The target is a type 1 pili tip component from Pseudomonadota.

Target sequence: MRIAELIQRWSREGHARTDVRAYTVHLPLRDAARIEALHVMYPGRSDSQLMADLIRAALDELEVAMPYVPGNRVIAEDDYGDPIYEDLGPTPQFYSLSHEILRKLATAPLEK

Starting minibinder sequence: SDEELERRAAALQAAAKAAVKAGDDDELEELIDQFWDVADRVKDPEIKFLVVQLIALYARKLPKRRGERQ

Backbone model:
């Protein structure tokens, strides 16, 4: 076994996780043109920063748009004593999956 | 134990209700983090589902979720 192969093997087997994850996207030209126009309008921000801010805003709006779908089980009461029912819509699942995925992204190799 | 975690969730719910009534958004955010700690530790999937339901309920009370889209 050559020493260079061993060094390359060591490099591939260990890496630290980061607080960010990179994605590659292919945008329709109309969308790309609007992002570039924003960069011209706000030159203190990179295309990457603009895209990250827009994606965060879109995800926040998506969460707000998720419908509450009341079930039959009372889980709480409001300030007037009226029942608040469980949510059978997408919000609880979205939060649970997002939380679990974030934990895996943040805590991998530190888990034994 | 799950029994201890369930009692903790009940205490968190009482505190969250009080935080919502007081308009204390910082306290509510902290309590939601503590709800997640319970959800992460509980083994019974039915209890975990209920805790996630409470998280969804109280997260909707934060300014981002109260219709701040206007």
């Amino acid at each position: 076994m050559r020493i260079a192969e061993l060094i390359q093997r060591w490099s591939r087997e260990g890496h630290a996780r980061t607080d960010v994850r990179a994605y590659t996207v292919h945008l329709p030209l109309r969308d790309a043109a609007r992002i570039e126009a924003l960069h011209v309008m706000y030159p203190g921000r990179s295309d990457s920063q603009l895209m990250a801010d827009l994606i965060r805003a879109a995800l926040d709006e998506l969460e707000v748009a998720m419908p509450y779908v009341p079930g039959n089980r009372v889980i709480a009461e409001d300030d007037y004593g009226d029942p608040i029912y469980e949510d059978l819509g997408p919000t609880p699942q979205f939060y649970s999956l997002s939380h679990e995925i974030l934990r895996k992204l943040a805590t991998a190799p530190l888990e034994k | 134990s799950d029994e201890e975690l369930e009692r903790r969730a009940a205490a968190l719910q009482a505190a969250a209700k009080a935080a919502v009534k007081a308009g204390d958004d910082d306290e509510l955010e902290e309590l939601i983090d503590q709800f997640w700690d319970v959800a992460d530790r509980v083994k019974d999937p039915e209890i975990k589902f209920l805790v996630v339901q409470l998280i969804a309920l109280y997260a909707r009370k934060l300014p981002k979720r109260r219709g701040e889209r206007q």

Every structure and outcome here is a computed prediction, not a laboratory measurement.

Q: What happens when the binder's third helix takes two substitutions, alanine 56 to leucine and leucine 57 to phenylalanine?

A: The pair is predicted to weaken binding. Leu56 adds the target's Thr91 to alanine's contacts with Pro92 and Tyr95, while Phe57 keeps the target's Ile84 but trades Ile75 for Asp78. The binder shifts, and its Arg60 loses a hydrogen bond to the target's Thr91, suggesting that the added bulk fits poorly.

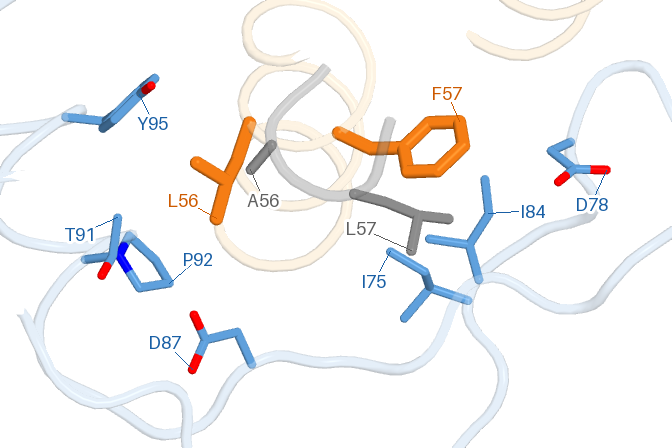
Alanine 56 to leucine and leucine 57 to phenylalanine near the target's Ile84, Pro92 and Tyr95, with old side chains gray, new ones orange and target residues blue. In every panel, a dashed line is a polar contact in that particular model; the text goes by what most predictions agree on, which may be fewer bonds.

Q: What about leucine 57 to histidine with lysine 64 to methionine, in the same helix?

A: Predicted binding is about the same. His57 keeps the target's Ile84 but loses Ile75. Met64 rests against the target's Arg2, Asp60 and Val64, where lysine made only marginal contact, and the binder's first helix picks up the target's Glu77 to Asp79. Gains and losses may cancel.

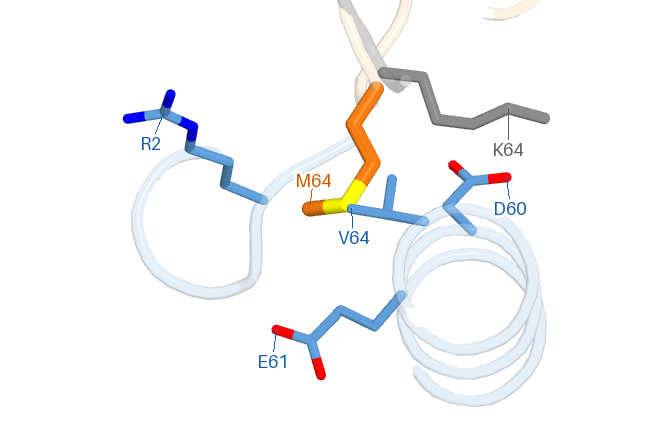
Lysine 64 to methionine near the target's Arg2, Asp60 and Val64, with the old binder overlaid on the new pose.

Q: How does the binder fare with lysine 17 to methionine in its first helix and arginine 60 to tyrosine in its third?

A: It is less likely to bind, by the model. Arg60 had a salt bridge to the target's Asp87 and a hydrogen bond to Thr91; tyrosine gives up both to lie against the target's Tyr95, and the binder moves. Met17 loses only faint contacts, so position 60 is the likelier cause.

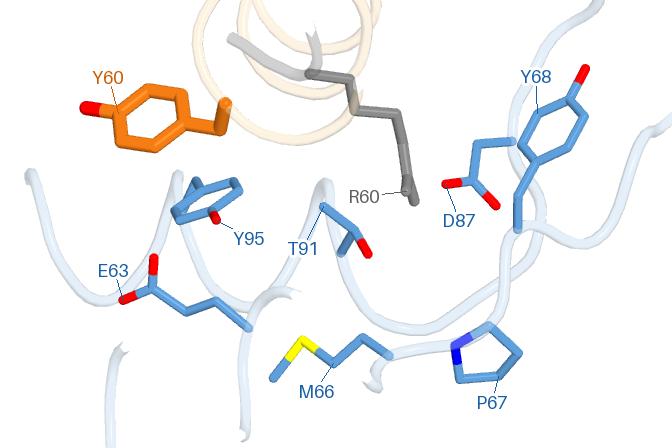
Arginine 60 to tyrosine near the target's Asp87, Thr91 and Tyr95.

Q: What follows from aspartate 40 to arginine in the binder's second helix, together with glutamine 53 to methionine in its third?

A: Binding is predicted to weaken sharply, and the binder cannot be placed reliably. Asp40 had a hydrogen bond to the target's His99 and a salt bridge to Arg103, which an arginine would probably repel. Gln53 had a hydrogen bond to the backbone of the target's Asp87, which methionine cannot reproduce. Either substitution could be responsible.

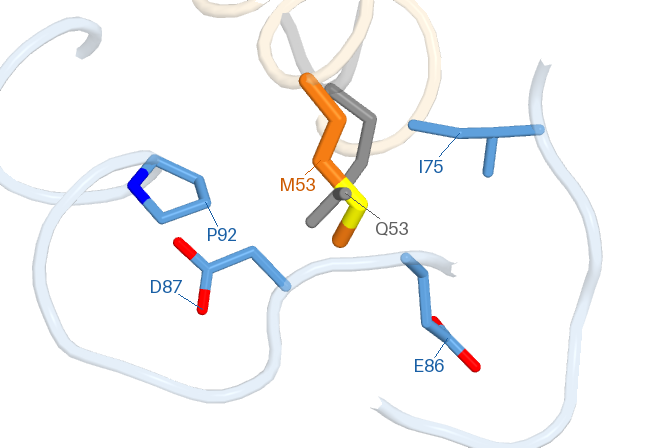
Glutamine 53 to methionine near the target's Ile75, Glu86 and Asp87.

Q: Does glutamine 13 to valine, in the binder's first helix, make a difference?

A: The prediction hardly changes. Glutamine only grazed the target's Ile75 and Ala76, and valine makes no lasting contact, so little seems to be at stake.

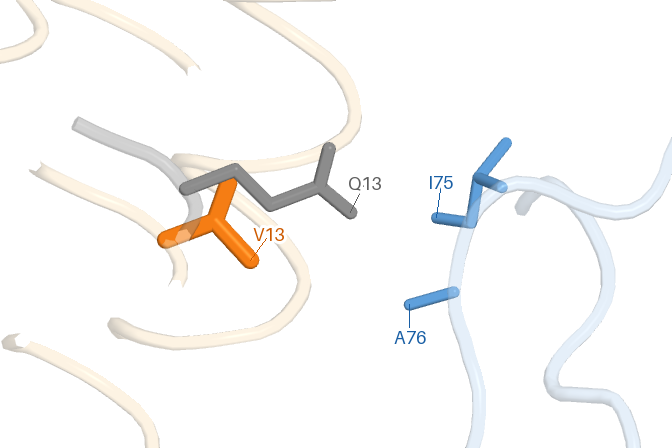
Glutamine 13 to valine near the target's Ile75 and Ala76.

Q: And leucine 50 to tyrosine with lysine replacing arginine 65, both in the binder's third helix?

A: Predicted binding stays level. Tyr50 leans on the target's Ile75, which leucine only brushed, but the extra contact brings no evident benefit. Neither residue at position 65 engages the target consistently.

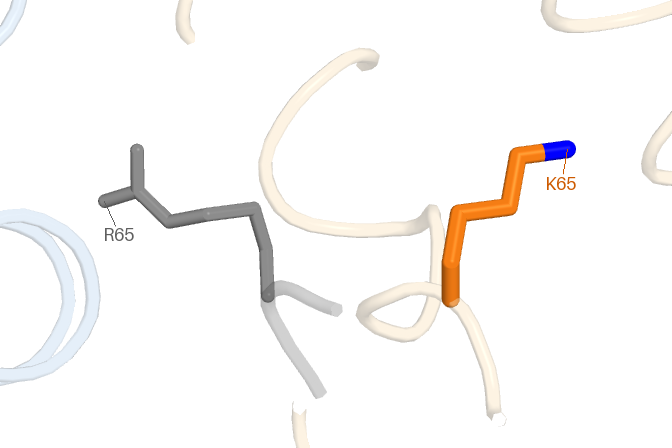
Arginine 65 to lysine, with the old binder overlaid on the new pose and no target residue near enough to draw.

Q: What do the binder substitutions aspartate 40 to leucine and leucine 54 to valine do?

A: They are predicted to weaken binding. Leu40 still touches the target's Arg103 but, being nonpolar, loses both the salt bridge and the hydrogen bond to His99. Position 54, in the third helix, skims the target's Ile75 before and after, which points to the lost acid as the probable cause.

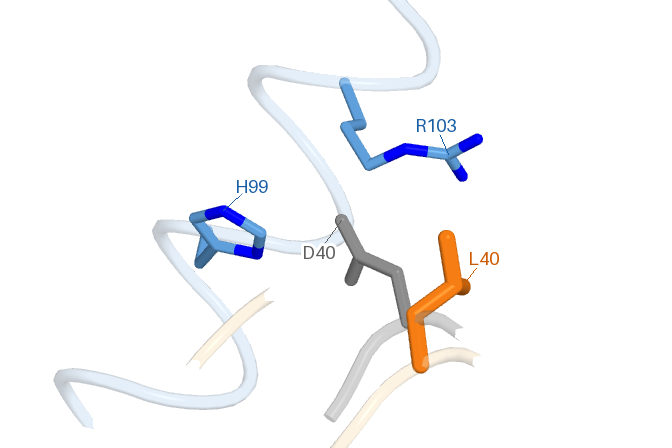
Aspartate 40 to leucine near the target's His99 and Arg103.

Q: What comes of glutamine 13 to methionine, plus arginine 69 to tryptophan at the binder's C-terminal end?

A: The design is about as likely to bind, by the model. Met13 just brushes the target's Ala76, and Trp69, like the arginine, finds no stable partner. The starting sequence remains the best design so far.

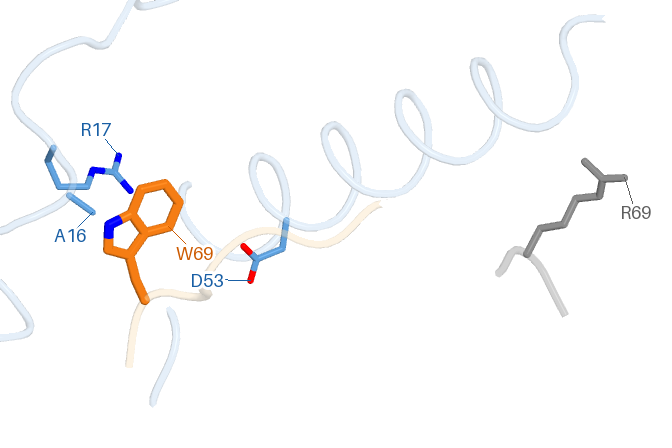
Arginine 69 to tryptophan with the target's Ala16, Arg17 and Asp53, the old binder overlaid on the new pose.

Q: How do glutamine 53 to asparagine and leucine 57 to aspartate affect the binder?

A: Weaker binding is predicted, and the binder's placement becomes uncertain. The shorter asparagine may not reach the backbone of the target's Asp87. Aspartate puts a charge where leucine met the target's nonpolar Ile75 and Ile84, in an already acidic region. The trial cannot separate these effects.

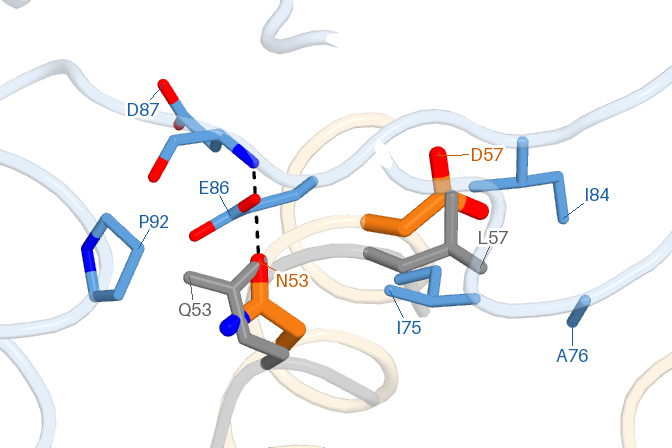
Glutamine 53 to asparagine and leucine 57 to aspartate near the target's Ile75, Ile84 and Asp87.

Q: What happens with valine 52 to isoleucine and proline 63 to threonine in the binder's third helix?

A: The pair is predicted to strengthen binding and becomes the best design so far. Ile52 keeps valine's contacts with the target's Pro92 and Ser96. Where proline had no regular partner, Thr63 meets the target's Asp60, Glu63 and Val64 and hydrogen-bonds to Glu63. The binder's Arg60 now bonds to the target's Tyr95 and Met66 backbone, though its Asp40 lies less closely against the target's Arg103. Removing a proline may also steady the helix, but neither substitution is tested alone.

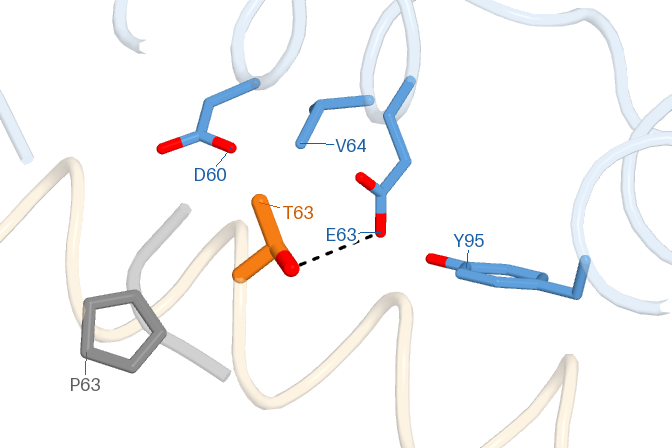
Proline 63 to threonine near the target's Asp60, Glu63 and Val64, with the old binder overlaid on the new pose.

Q: With Ile52 and Thr63 in place, what does arginine 60 to lysine do in the binder?

A: It makes the design more likely to bind, by the model, and is carried forward. Lysine keeps arginine's contact with the target's Val64 and its hydrogen bonds to Met66 and Tyr95. It gives up a bond to the Val64 backbone but adds contact and a hydrogen bond with the target's Thr91. The slimmer side chain may fit better while retaining the positive charge.

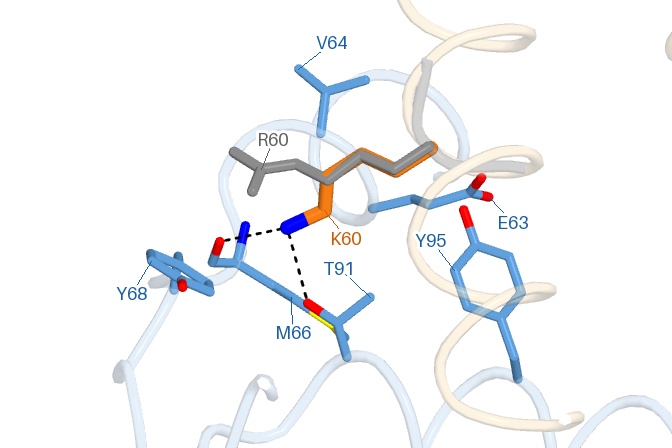
Arginine 60 to lysine near the target's Val64, Met66, Thr91 and Tyr95.

Q: What about tryptophan 36 to threonine in the binder's second helix, with alanine 56 to glutamine?

A: Predicted binding falls steeply, leaving no trustworthy arrangement of the complex. Trp36 covered the target's Tyr95 and His99, rings that threonine is probably too small to span. Glutamine brings a long polar side chain to where alanine nestled against the target's Pro92 and Tyr95. Both could contribute.

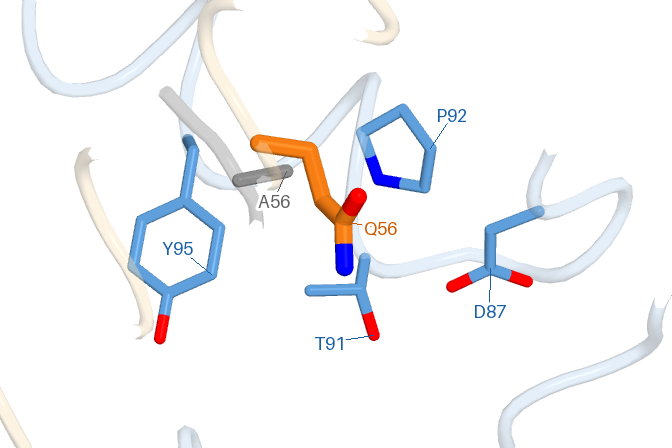
Alanine 56 to glutamine near the target's Thr91, Pro92 and Tyr95.

Q: How does the binder respond to alanine 56 to isoleucine and alanine 59 to tyrosine, a helical turn apart?

A: By the model, it is less likely to bind. Ile56 adds contact with the target's Thr91, and Tyr59 meets the target's Tyr95 as alanine did. However, the binder's Lys60 loses the target's Val64 and Met66, and the binder's Phe49 slides from the target's Arg73 to Leu88 and Pro92. The larger residues may displace the helix.

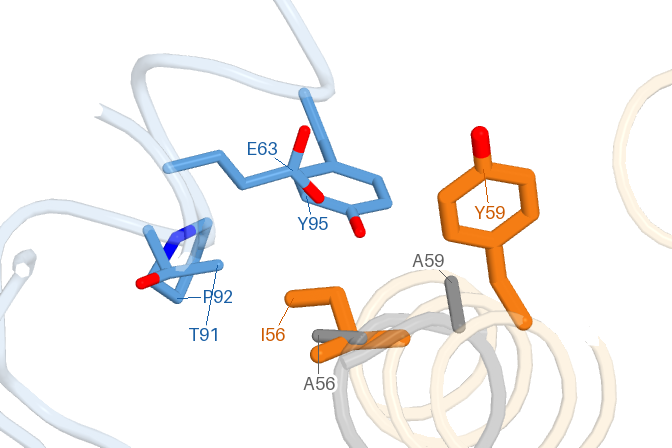
Alanine 56 to isoleucine and alanine 59 to tyrosine near the target's Thr91, Pro92 and Tyr95.

Q: And the binder's alanine 59 to valine, on its own?

A: This is predicted to weaken binding. Valine still touches the target's Tyr95, but two hydrogen bonds disappear, from the binder's Lys60 backbone to Tyr95 and from its Thr63 to the target's Glu63. Even one branched side chain seems to crowd this spot.

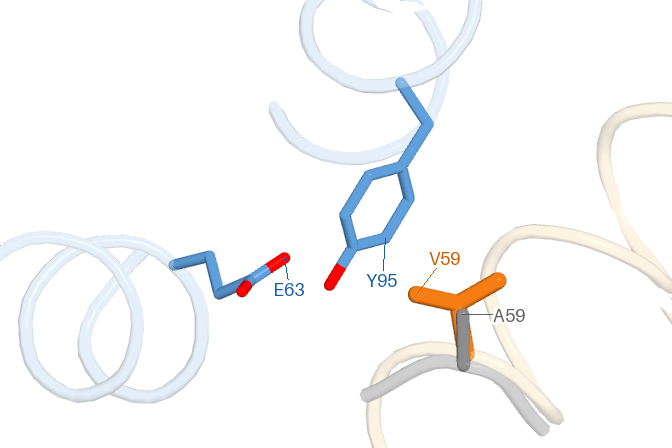
Alanine 59 to valine near the target's Glu63 and Tyr95.

Q: What follows from phenylalanine 49 to tyrosine and alanine 59 to glycine, both in the binder's third helix?

A: Binding is predicted to strengthen, and both substitutions join the best design so far. Tyr49 stays against the target's Arg73, and its added hydroxyl allows a hydrogen bond to Glu86. Gly59 exchanges side-chain contact with the target's Tyr95 for a backbone hydrogen bond, while the binder's Ala56 trades Tyr95 for the target's Thr91.

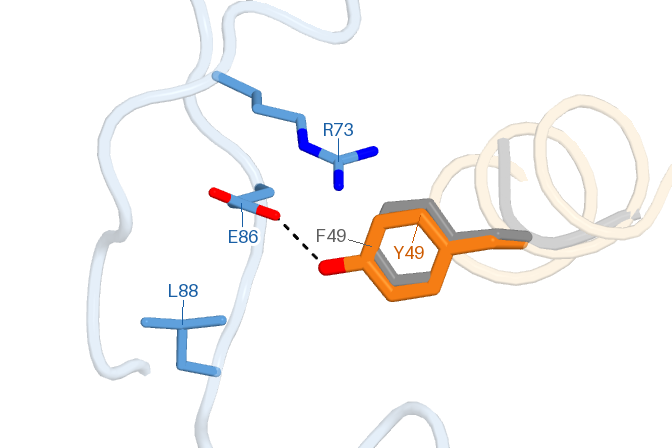
Phenylalanine 49 to tyrosine near the target's Arg73, Glu86 and Leu88.

Q: What if the binder takes glutamine 13 to serine and glycine 59 to alanine?

A: Predicted binding is essentially unchanged, so Gln13 and Gly59 stay. Ser13 has no consistent contact, and the binder's Ala59 and Ala56 both meet the target's Tyr95 again. Since restoring alanine costs little, Tyr49 may account for the preceding gain, though the serine leaves that unproven.

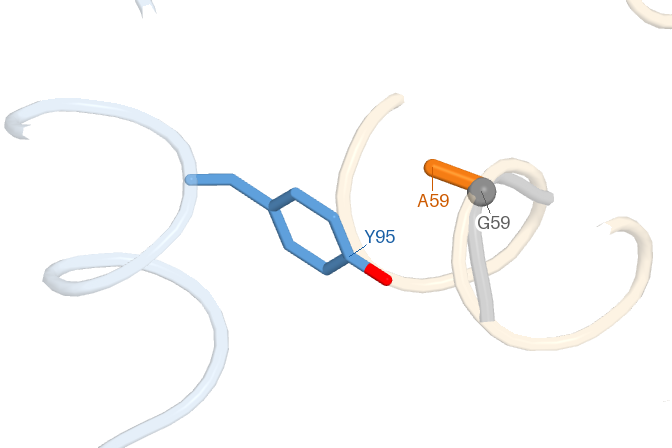
Glycine 59 to alanine beside the target's Tyr95.

Q: Does isoleucine 32 to valine, in the binder's second helix, matter?

A: The design is neither more nor less likely to bind, by the model, and Ile32 stays. Neither side chain holds on to the target, and a new contact between the binder's Lys21 and the target's Asp79 has no apparent effect.

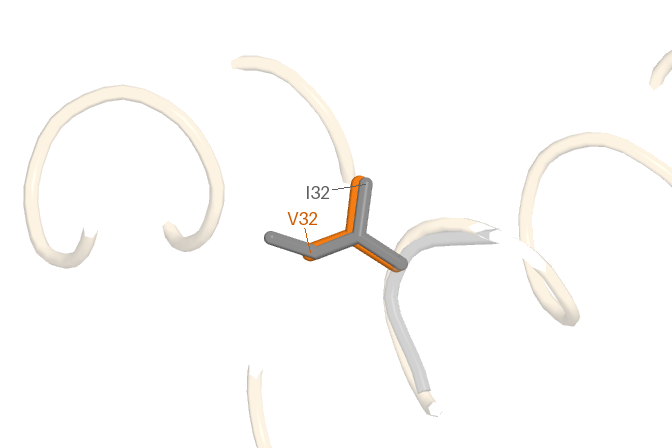
Isoleucine 32 to valine, with no target residue near enough to draw.

The best design overall carries Tyr49, Ile52, Gly59, Lys60 and Thr63. Its interface is modelled with confidence, and it is far more likely to bind than the starting design, by the model.

Final sequence: SDEELERRAAALQAAAKAAVKAGDDDELEELIDQFWDVADRVKDPEIKYLVIQLIALYGKKLTKRRGERQ

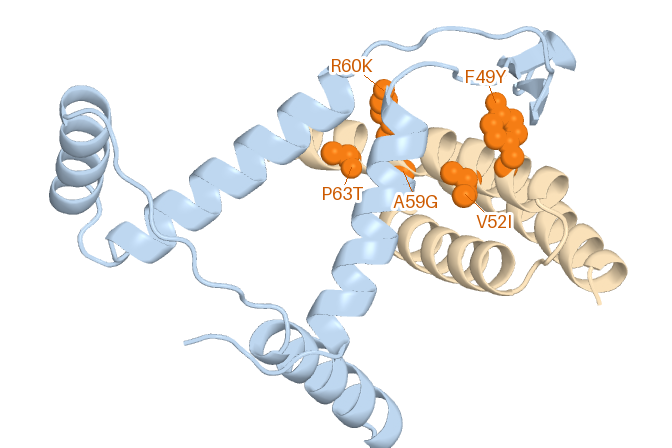
The whole final complex, with the target pale blue, the binder pale orange and side chains that differ from the start as orange spheres.

The predictions favor a binder whose third helix lies close against the target's Thr91, Pro92 and Tyr95. That calls for small binder residues, alanine at 56 and glycine or alanine at 59, with a medium nonpolar one at 52. Hydrogen-bonding binder residues flank them: Tyr49 for the target's Glu86, Gln53 for the Asp87 backbone, Lys60 for Met66 and Thr91, and Thr63 for Glu63. The binder's Leu57 covers the target's Ile84. On the binder's second helix, the favored residues are a large aromatic at 36, against the target's Tyr95 and His99, and an acid at 40, facing His99 and Arg103. Several of these preferences are inferred from paired substitutions.

In the binder, the predictions argue against bulk at 56 or 59, an acid at 57, tyrosine at 60, and giving up Trp36, Asp40 or Gln53. The substitutions tried at 13, 32, 50, 64, 65 and 69 make little predicted difference.